Designing a nanobody against a polyketide cyclase

The target is a polyketide cyclase, with this sequence: MAVLLKSRTLSVSINCDPGRVYEFVSKPENLPKWAKMFCRSIKKSNGKWIAETPQGPVKVRFTGKNNFGVLDHYVNPGPGVEVFVPMRVVPNASGSEVLFTLFQLAGVSDEKFAEDIGWVRQDLRTLKGIMELRKGA

The starting nanobody, numbered sequentially rather than by an antibody scheme, is: QVQLVESGGGLVQPGGSLRLSCVASGFTVSSYYMNWFRQAPGKEREFVAGVLSGDGKTYYADSVKGRFTVSRDDAKNTVYLQMNSLKPEDTGVYYCKRFELRGPDALWGQGTQVTVSS

Structure prediction before any mutation:
Amino acid sequence: MAVLLKSRTLSVSINCDPGRVYEFVSKPENLPKWAKMFCRSIKKSNGKWIAETPQGPVKVRFTGKNNFGVLDHYVNPGPGVEVFVPMRVVPNASGSEVLFTLFQLAGVSDEKFAEDIGWVRQDLRTLKGIMELRKGA
Amino acid sequence: QVQLVESGGGLVQPGGSLRLSCVASGFTVSSYYMNWFRQAPGKEREFVAGVLSGDGKTYYADSVKGRFTVSRDDAKNTVYLQMNSLKPEDTGVYYCKRFELRGPDALWGQGTQVTVSS
Repeated sequence: MAVLLKSRTLSVSINCDPGRVYEFVSKPENLPKWAKMFCRSIKKSNGKWIAETPQGPVKVRFTGKNNFGVLDHYVNPGPGVEVFVPMRVVPNASGSEVLFTLFQLAGVSDEKFAEDIGWVRQDLRTLKGIMELRKGA
Repeated sequence: QVQLVESGGGLVQPGGSLRLSCVASGFTVSSYYMNWFRQAPGKEREFVAGVLSGDGKTYYADSVKGRFTVSRDDAKNTVYLQMNSLKPEDTGVYYCKRFELRGPDALWGQGTQVTVSS
């Protein structure tokens, strides 16, 4: 049976060069610096990235370096769940636009999905703050 | 308020059986991926079994496959863990948890003790 999940794409405009934004976000070590509502710390263990989150440890698989601004990653918090996180940075005139898509997984209530959107929106604002403090350096 | 209360633990001989219950309040269990974890003395909590929302597909840690069965009674808003062919290695505190990807600190119930010993 074919199923479409409800989705929401969020974006944030950042007054910083897209190359600098991409370089920062593409490094897994920087995840806990901006994605604070998800990741408390991250380490590489046996060739895999393990994020410590408020909900427990999760595996994260990152897309390799690319020239298209693609920052997609996959989050695996345990058997039976893999969360695809499409993410991309593109130019926005003299700055950047960062796109982040959430999918409402089967069994997630509308209320919980709205909370997830709020958490991600907050993390994107944190990323904006970090990058705008660092611009011109 | 969200609450999970585990029960049904006890002392059992190797090869025996126990059925654990996890009664939920503040949310509907069939709408979430519900998990069982366990923690042996001096060790970290480990995943045991889970039942997905909706159609109720189940998943198990390799160490318990074929011996444990997780299930859900939607009318009672309760998740069960049927544990058969118990081994001393299964000894620990068993916790029920609602899966969440994001959010504040995880809330665990107080757990229920399972001791497998002759």

No binding has been measured here; every structure and outcome below is a computed prediction.

Trial 1. P104→N and A106→H, both in the binder's CDR3, come out far behind the starting design in the prediction. The proline rests against the target's W119 and the alanine against its Q55, but the variant cannot be placed reliably on the target. Losing the proline ring may loosen the loop, or histidine may be too bulky; the pair doesn't tell us which. The starting design remains the baseline.

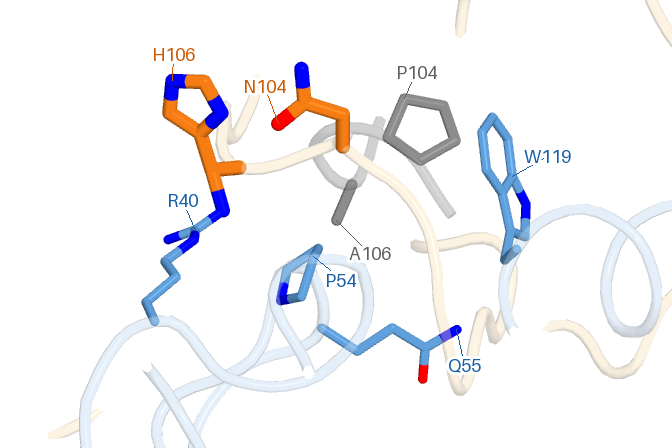
P104→N and A106→H near target R40, P54, Q55 and W119, with old side chains in gray, new ones in orange and target residues in blue. Throughout, dashed lines are the polar contacts of just the one model drawn; the text goes by what most predictions agree on, which may be fewer bonds.

Trial 2. K97→M, at the base of CDR3, is expected to hurt, and the baseline keeps its lysine. That lysine hydrogen-bonds to the target's Q55, whereas with methionine no dependable pose emerges. Methionine has a similar reach but no amine to donate a hydrogen bond, which suggests that a polar tip matters here.

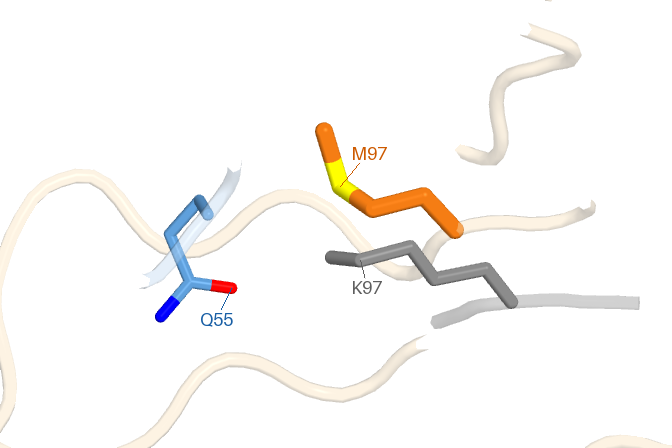
K97→M beside the target's Q55.

Trial 3. Y33→L in CDR1 and L101→F in CDR3 together come out about level with the baseline. The tyrosine hydrogen-bonds to the backbone of target P79 and lies against V81, while leucine only grazes target A106 and G107. At binder position 101, phenylalanine extends the contact from target V83 to F38, V75 and P77. Meanwhile the binder's E100 loses its salt bridge to target K112. Gains and losses may simply cancel, and neither mutation is kept.

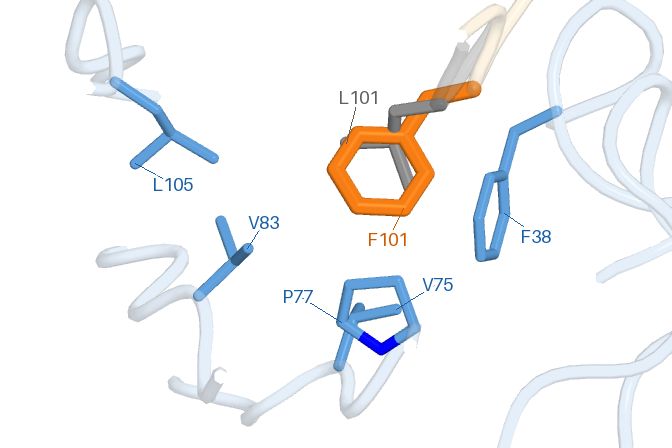
L101→F among target F38, V75, P77, V83 and L105.

Trial 4. The prediction puts S53→P in CDR2 with E100→V in CDR3 ahead, making this the new baseline. Serine's hydrogen bond to the backbone of target G107 gives way to proline's nonpolar contact with V108. Valine cannot form glutamate's salt bridge with target K112, but it still touches K112 and Q55, and its backbone now hydrogen-bonds to Q55.

The whole pose shifts as well. The binder's S31 gains hydrogen bonds to the backbone of target G107 and S109, and its Y33 leaves target P79 and V81 for P77. The benefit may come from this reseating as much as from either side chain.

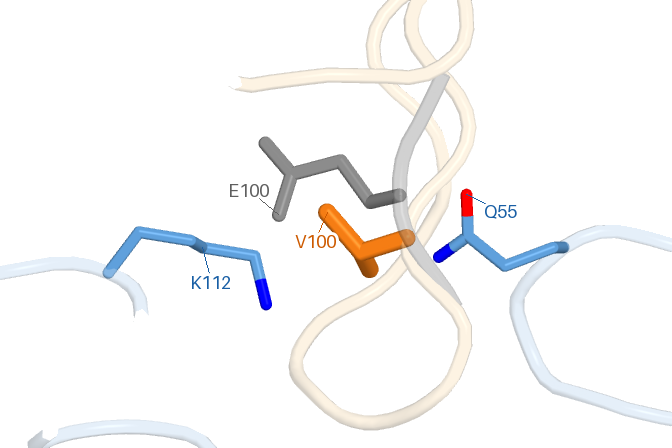
E100→V next to target Q55 and K112.

Trial 5. G54→E in CDR2 is expected to hurt badly and is dropped. The glycine makes a backbone-to-backbone hydrogen bond with target A106, and the glutamate variant has no trustworthy pose. The loop may have trouble accommodating a side chain in this particular design, but the contacts don't establish a cause.

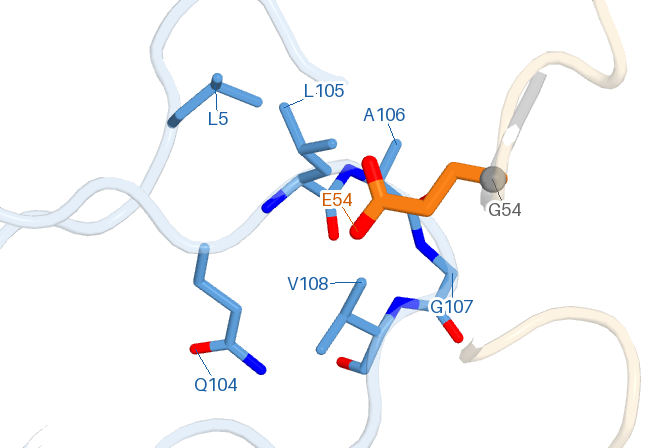
G54→E laid onto the earlier design's pose, near target Q104, L105, A106, G107 and V108.

Trial 6. With L101→S and D105→L, both in CDR3, the design falls far behind in the prediction. In the baseline, the leucine sits against target V75 and V83, and the aspartate forms a salt bridge with target R40. The variant finds no convincing placement. It offers a small polar group to a greasy patch and a greasy group to a positive charge, so either mismatch could be responsible. Both are discarded.

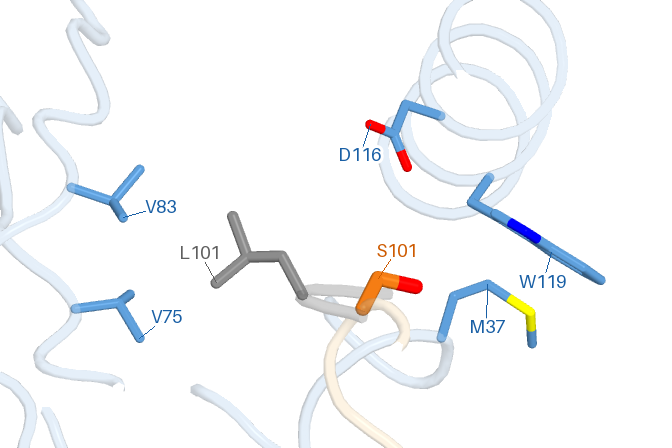
L101→S laid onto the earlier design's pose, with target M37, V75, V83, D116 and W119.

Trial 7. G54→T in CDR2 and K97→Q in CDR3 come out behind in the prediction, leaving the baseline unchanged. Threonine merely brushes target A106, without the backbone hydrogen bond that glycine makes. Glutamine preserves lysine's hydrogen bond to the backbone of target Q55 but loses the packing against it. The binder's S31 also lets go of target S109. The grip seems to loosen in several places, and neither mutation can be singled out.

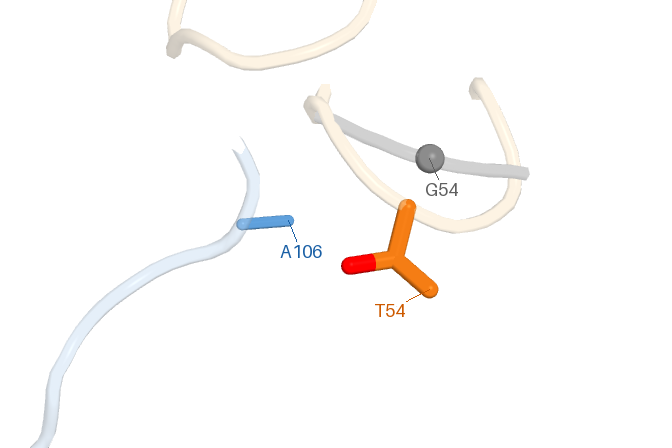
G54→T beside target A106, with the old binder laid onto the new pose.

Trial 8. S30→W in CDR1 is expected to hurt. Serine hardly reaches target G107, while tryptophan lies against both A106 and G107. However, the binder's S31 loses its hydrogen bond to target S109, its Y32 comes off K112, and its P53 comes off V108. The large ring appears to win its own contact by displacing its neighbours, so serine stays.

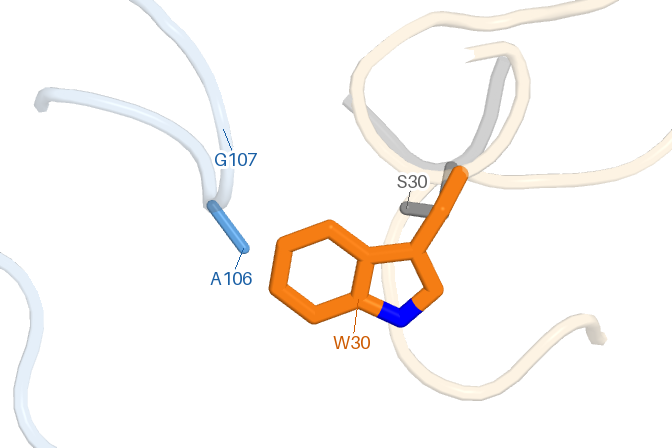
S30→W against target A106 and G107, with the old binder laid onto the new pose.

Trial 9. R102→F and A106→N, both in the binder's CDR3, come out ahead in the prediction and join the baseline. Arginine lies along target W119 and V120. Phenylalanine keeps V120, leaves W119, and reaches the target's F100, L102 and D116, a largely hydrophobic site that plausibly suits an aromatic ring better than a charge.

Asparagine, like the alanine before it, hydrogen-bonds to the backbone of target P54, and it leans on P54 instead of Q55. The binder's N35 also gains a hydrogen bond to the backbone of target P77. The ring is a tempting explanation, but the credit belongs to the pair.

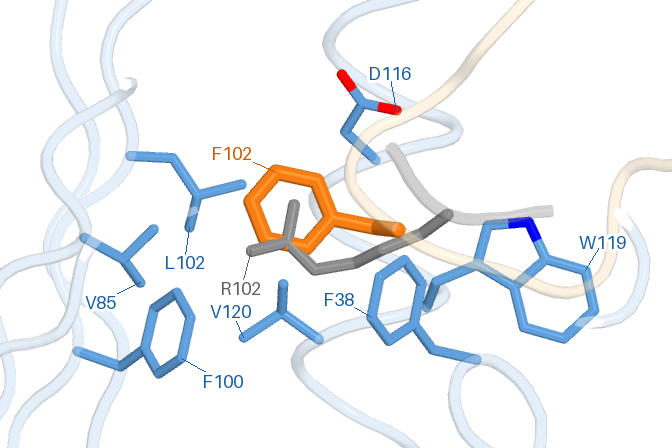
R102→F among target F38, F100, L102, D116, W119 and V120.

Trial 10. Y59→T, on the CDR2 side of the binder, lands far behind in the prediction and is not kept. Tyrosine covers target G78 and V81, while threonine touches G80 and V81. That local difference looks modest, but the binder's N35 loses its hydrogen bond to target P77, and its S31 loses contacts with S109 and K112. The broad ring probably braces this target loop and helps position the rest of the nanobody.

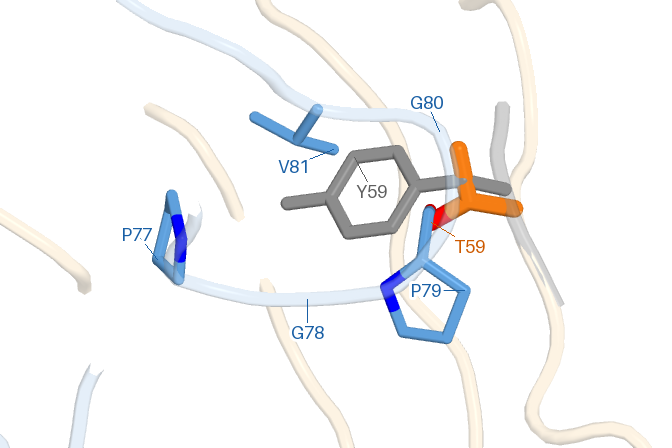
Y59→T along the target loop from P77 to V81.

Trial 11. F99→Y and F102→H in CDR3 are expected to hurt a great deal, and the baseline stands. Tyrosine meets the same target residues as phenylalanine: Q55, V58 and P77. Histidine keeps target D116 and V120 and adds W119, but no longer reaches the target's F100 and L102. The binder's L101 also slips off target V75. Both mutations add polarity at mostly nonpolar sites. The lost packing points toward histidine, though an awkwardly buried tyrosine hydroxyl could also contribute.

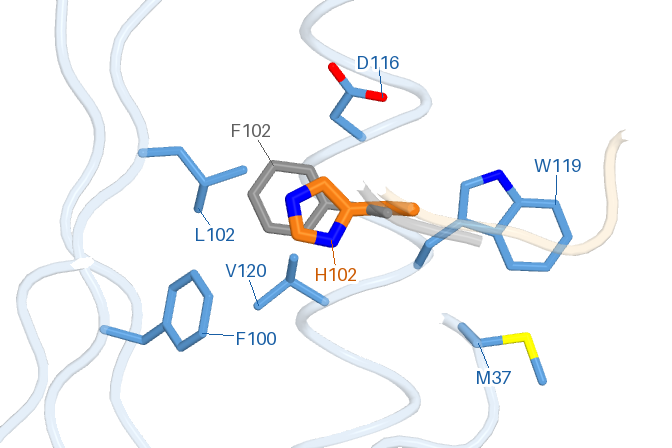
F102→H with target M37, F100, L102, D116, W119 and V120.

Trial 12. G54→E in CDR2, tried on the current baseline, comes out ahead in the prediction and is carried forward. By now glycine only skims target A106 and G107, and glutamate restores the backbone-to-backbone hydrogen bond with A106. The binder's Y33 gains target L105 and its L52 gains V81, although its N106 loses hold of P54.

This same mutation fell far behind in trial 5, and the two baselines differ only by R102→F and A106→N. Those CDR3 mutations may seat the binder so that glutamate fits. With no salt bridge in evidence, the gain seems to concern loop placement more than charge.

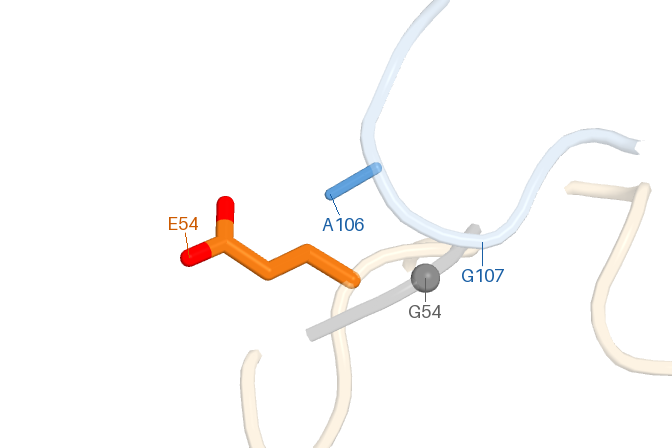
G54→E beside target A106 and G107.

Trial 13. The prediction leaves V100→E with P104→S, both in CDR3, far behind the baseline. Valine's backbone hydrogen-bonds to target Q55, and proline nestles against target M37 and W119; the variant's pose is too uncertain to read. Glutamate worked at position 100 in the starting pose, which casts some suspicion on the loss of proline, but the mutations aren't tested separately. Neither is kept.

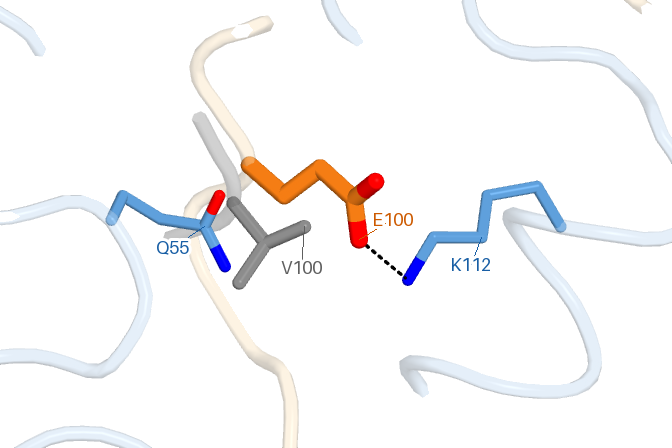
V100→E near target Q55 and K112.

Trial 14. P53→V in CDR2 and P104→W in CDR3 are expected to hurt severely, so both prolines stay. The first touches target V108 and the second M37 and W119, and without them no credible complex is predicted. Both replacements are hydrophobic, which suggests that greasiness alone is not enough. Proline's compact shape or its restraint of the backbone may matter at one or both sites.

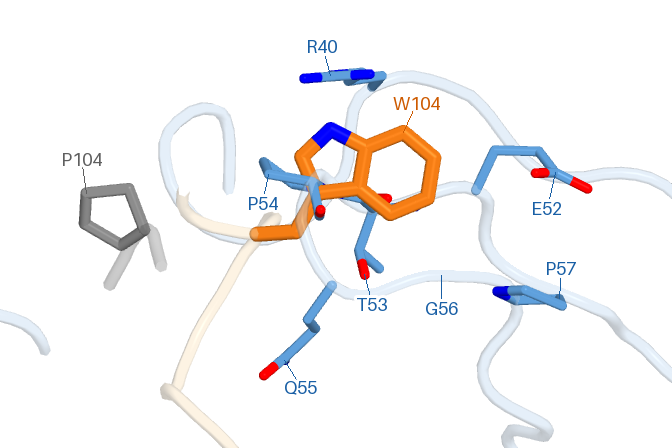
P104→W laid onto the earlier design's pose, near target R40 and the stretch from E52 to P57.

Trial 15. S31→D and Y33→F in CDR1 come out ahead in the prediction and become part of the baseline. Like serine, aspartate hydrogen-bonds to the backbone and side chain of target S109 and touches K112. Phenylalanine keeps tyrosine's contacts with target P77, V83 and L105, and the binder's N106 returns to target P54. These nearly unchanged contacts don't explain the gain. A negative charge near K112 may be favorable, as may removing a hydroxyl from a nonpolar patch.

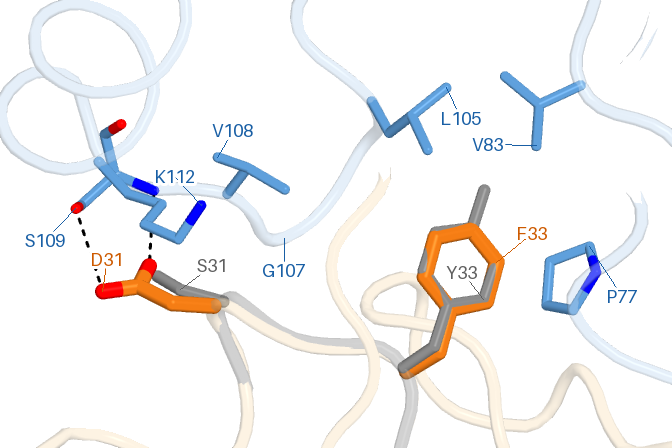
S31→D and Y33→F with target P77, V83, L105, S109 and K112.

Trial 16. Y59→K on the CDR2 side and F99→Q in CDR3 come out far behind in the prediction and are set aside. The tyrosine covers target G78 and V81, and the phenylalanine sits among target Q55, V58, V75 and P77. With both rings replaced by flexible polar chains, the binder has no well-defined pose. Either loss of flat, nonpolar surface could account for that.

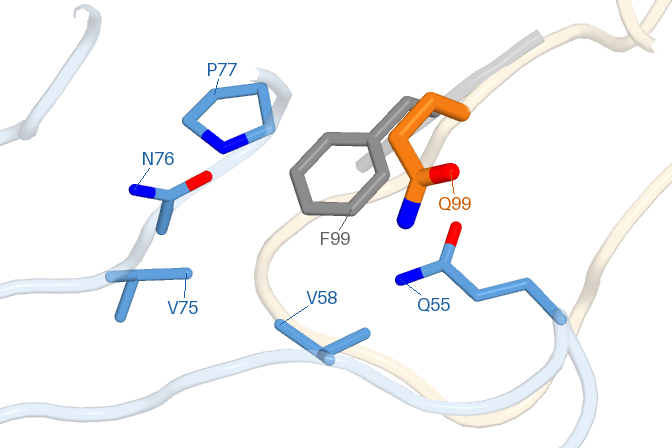
F99→Q laid onto the earlier design's pose, with target Q55, V58, V75, N76 and P77.

The best design overall is the one from trial 15, which carries S31→D, Y33→F, S53→P, G54→E, E100→V, R102→F and A106→N. It comes out far ahead of the start in the prediction, with a confidently modelled interface.

Its sequence is: QVQLVESGGGLVQPGGSLRLSCVASGFTVSDYFMNWFRQAPGKEREFVAGVLPEDGKTYYADSVKGRFTVSRDDAKNTVYLQMNSLKPEDTGVYYCKRFVLFGPDNLWGQGTQVTVSS

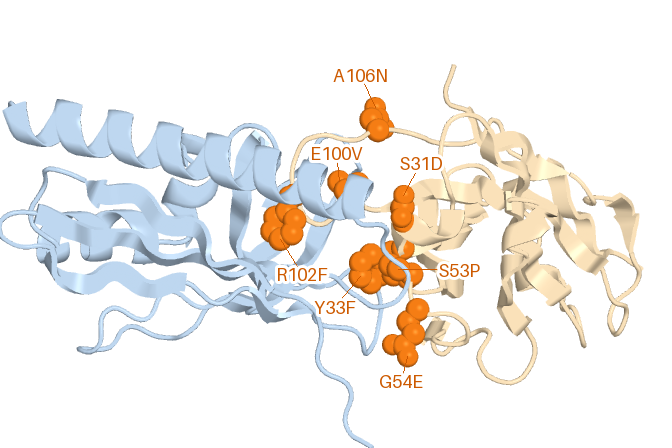
The final complex, with the target in pale blue, the binder in pale orange and the side chains that differ from the start as orange spheres.

So what does this target want? The predictions favor a hydrophobic core, with the binder's F33, F99 and L101 covering the patch around target V75, P77 and V83. They favor a nonpolar ring at binder position 102, reaching the target's F100, L102 and V120, and a broad ring at position 59 against target G78 and V81. Compact prolines suit binder positions 53, beside target V108, and 104, beside M37 and W119. Many of these preferences come from paired mutations, so they are less certain individually.

Around that core, the predictions favor polar contacts, often through backbone atoms. Binder D31 bonds to target S109, N35 to P77, and E54 to A106, though glutamate there helps only after the CDR3 mutations of trial 9. Target Q55 is held by the backbones of binder V100 and D105, with lysine preferred alongside at position 97.

The predictions argue against making the core more polar, shrinking the binder's Y59, replacing its P104, or adding bulk at position 30 that gains contact at its neighbours' expense.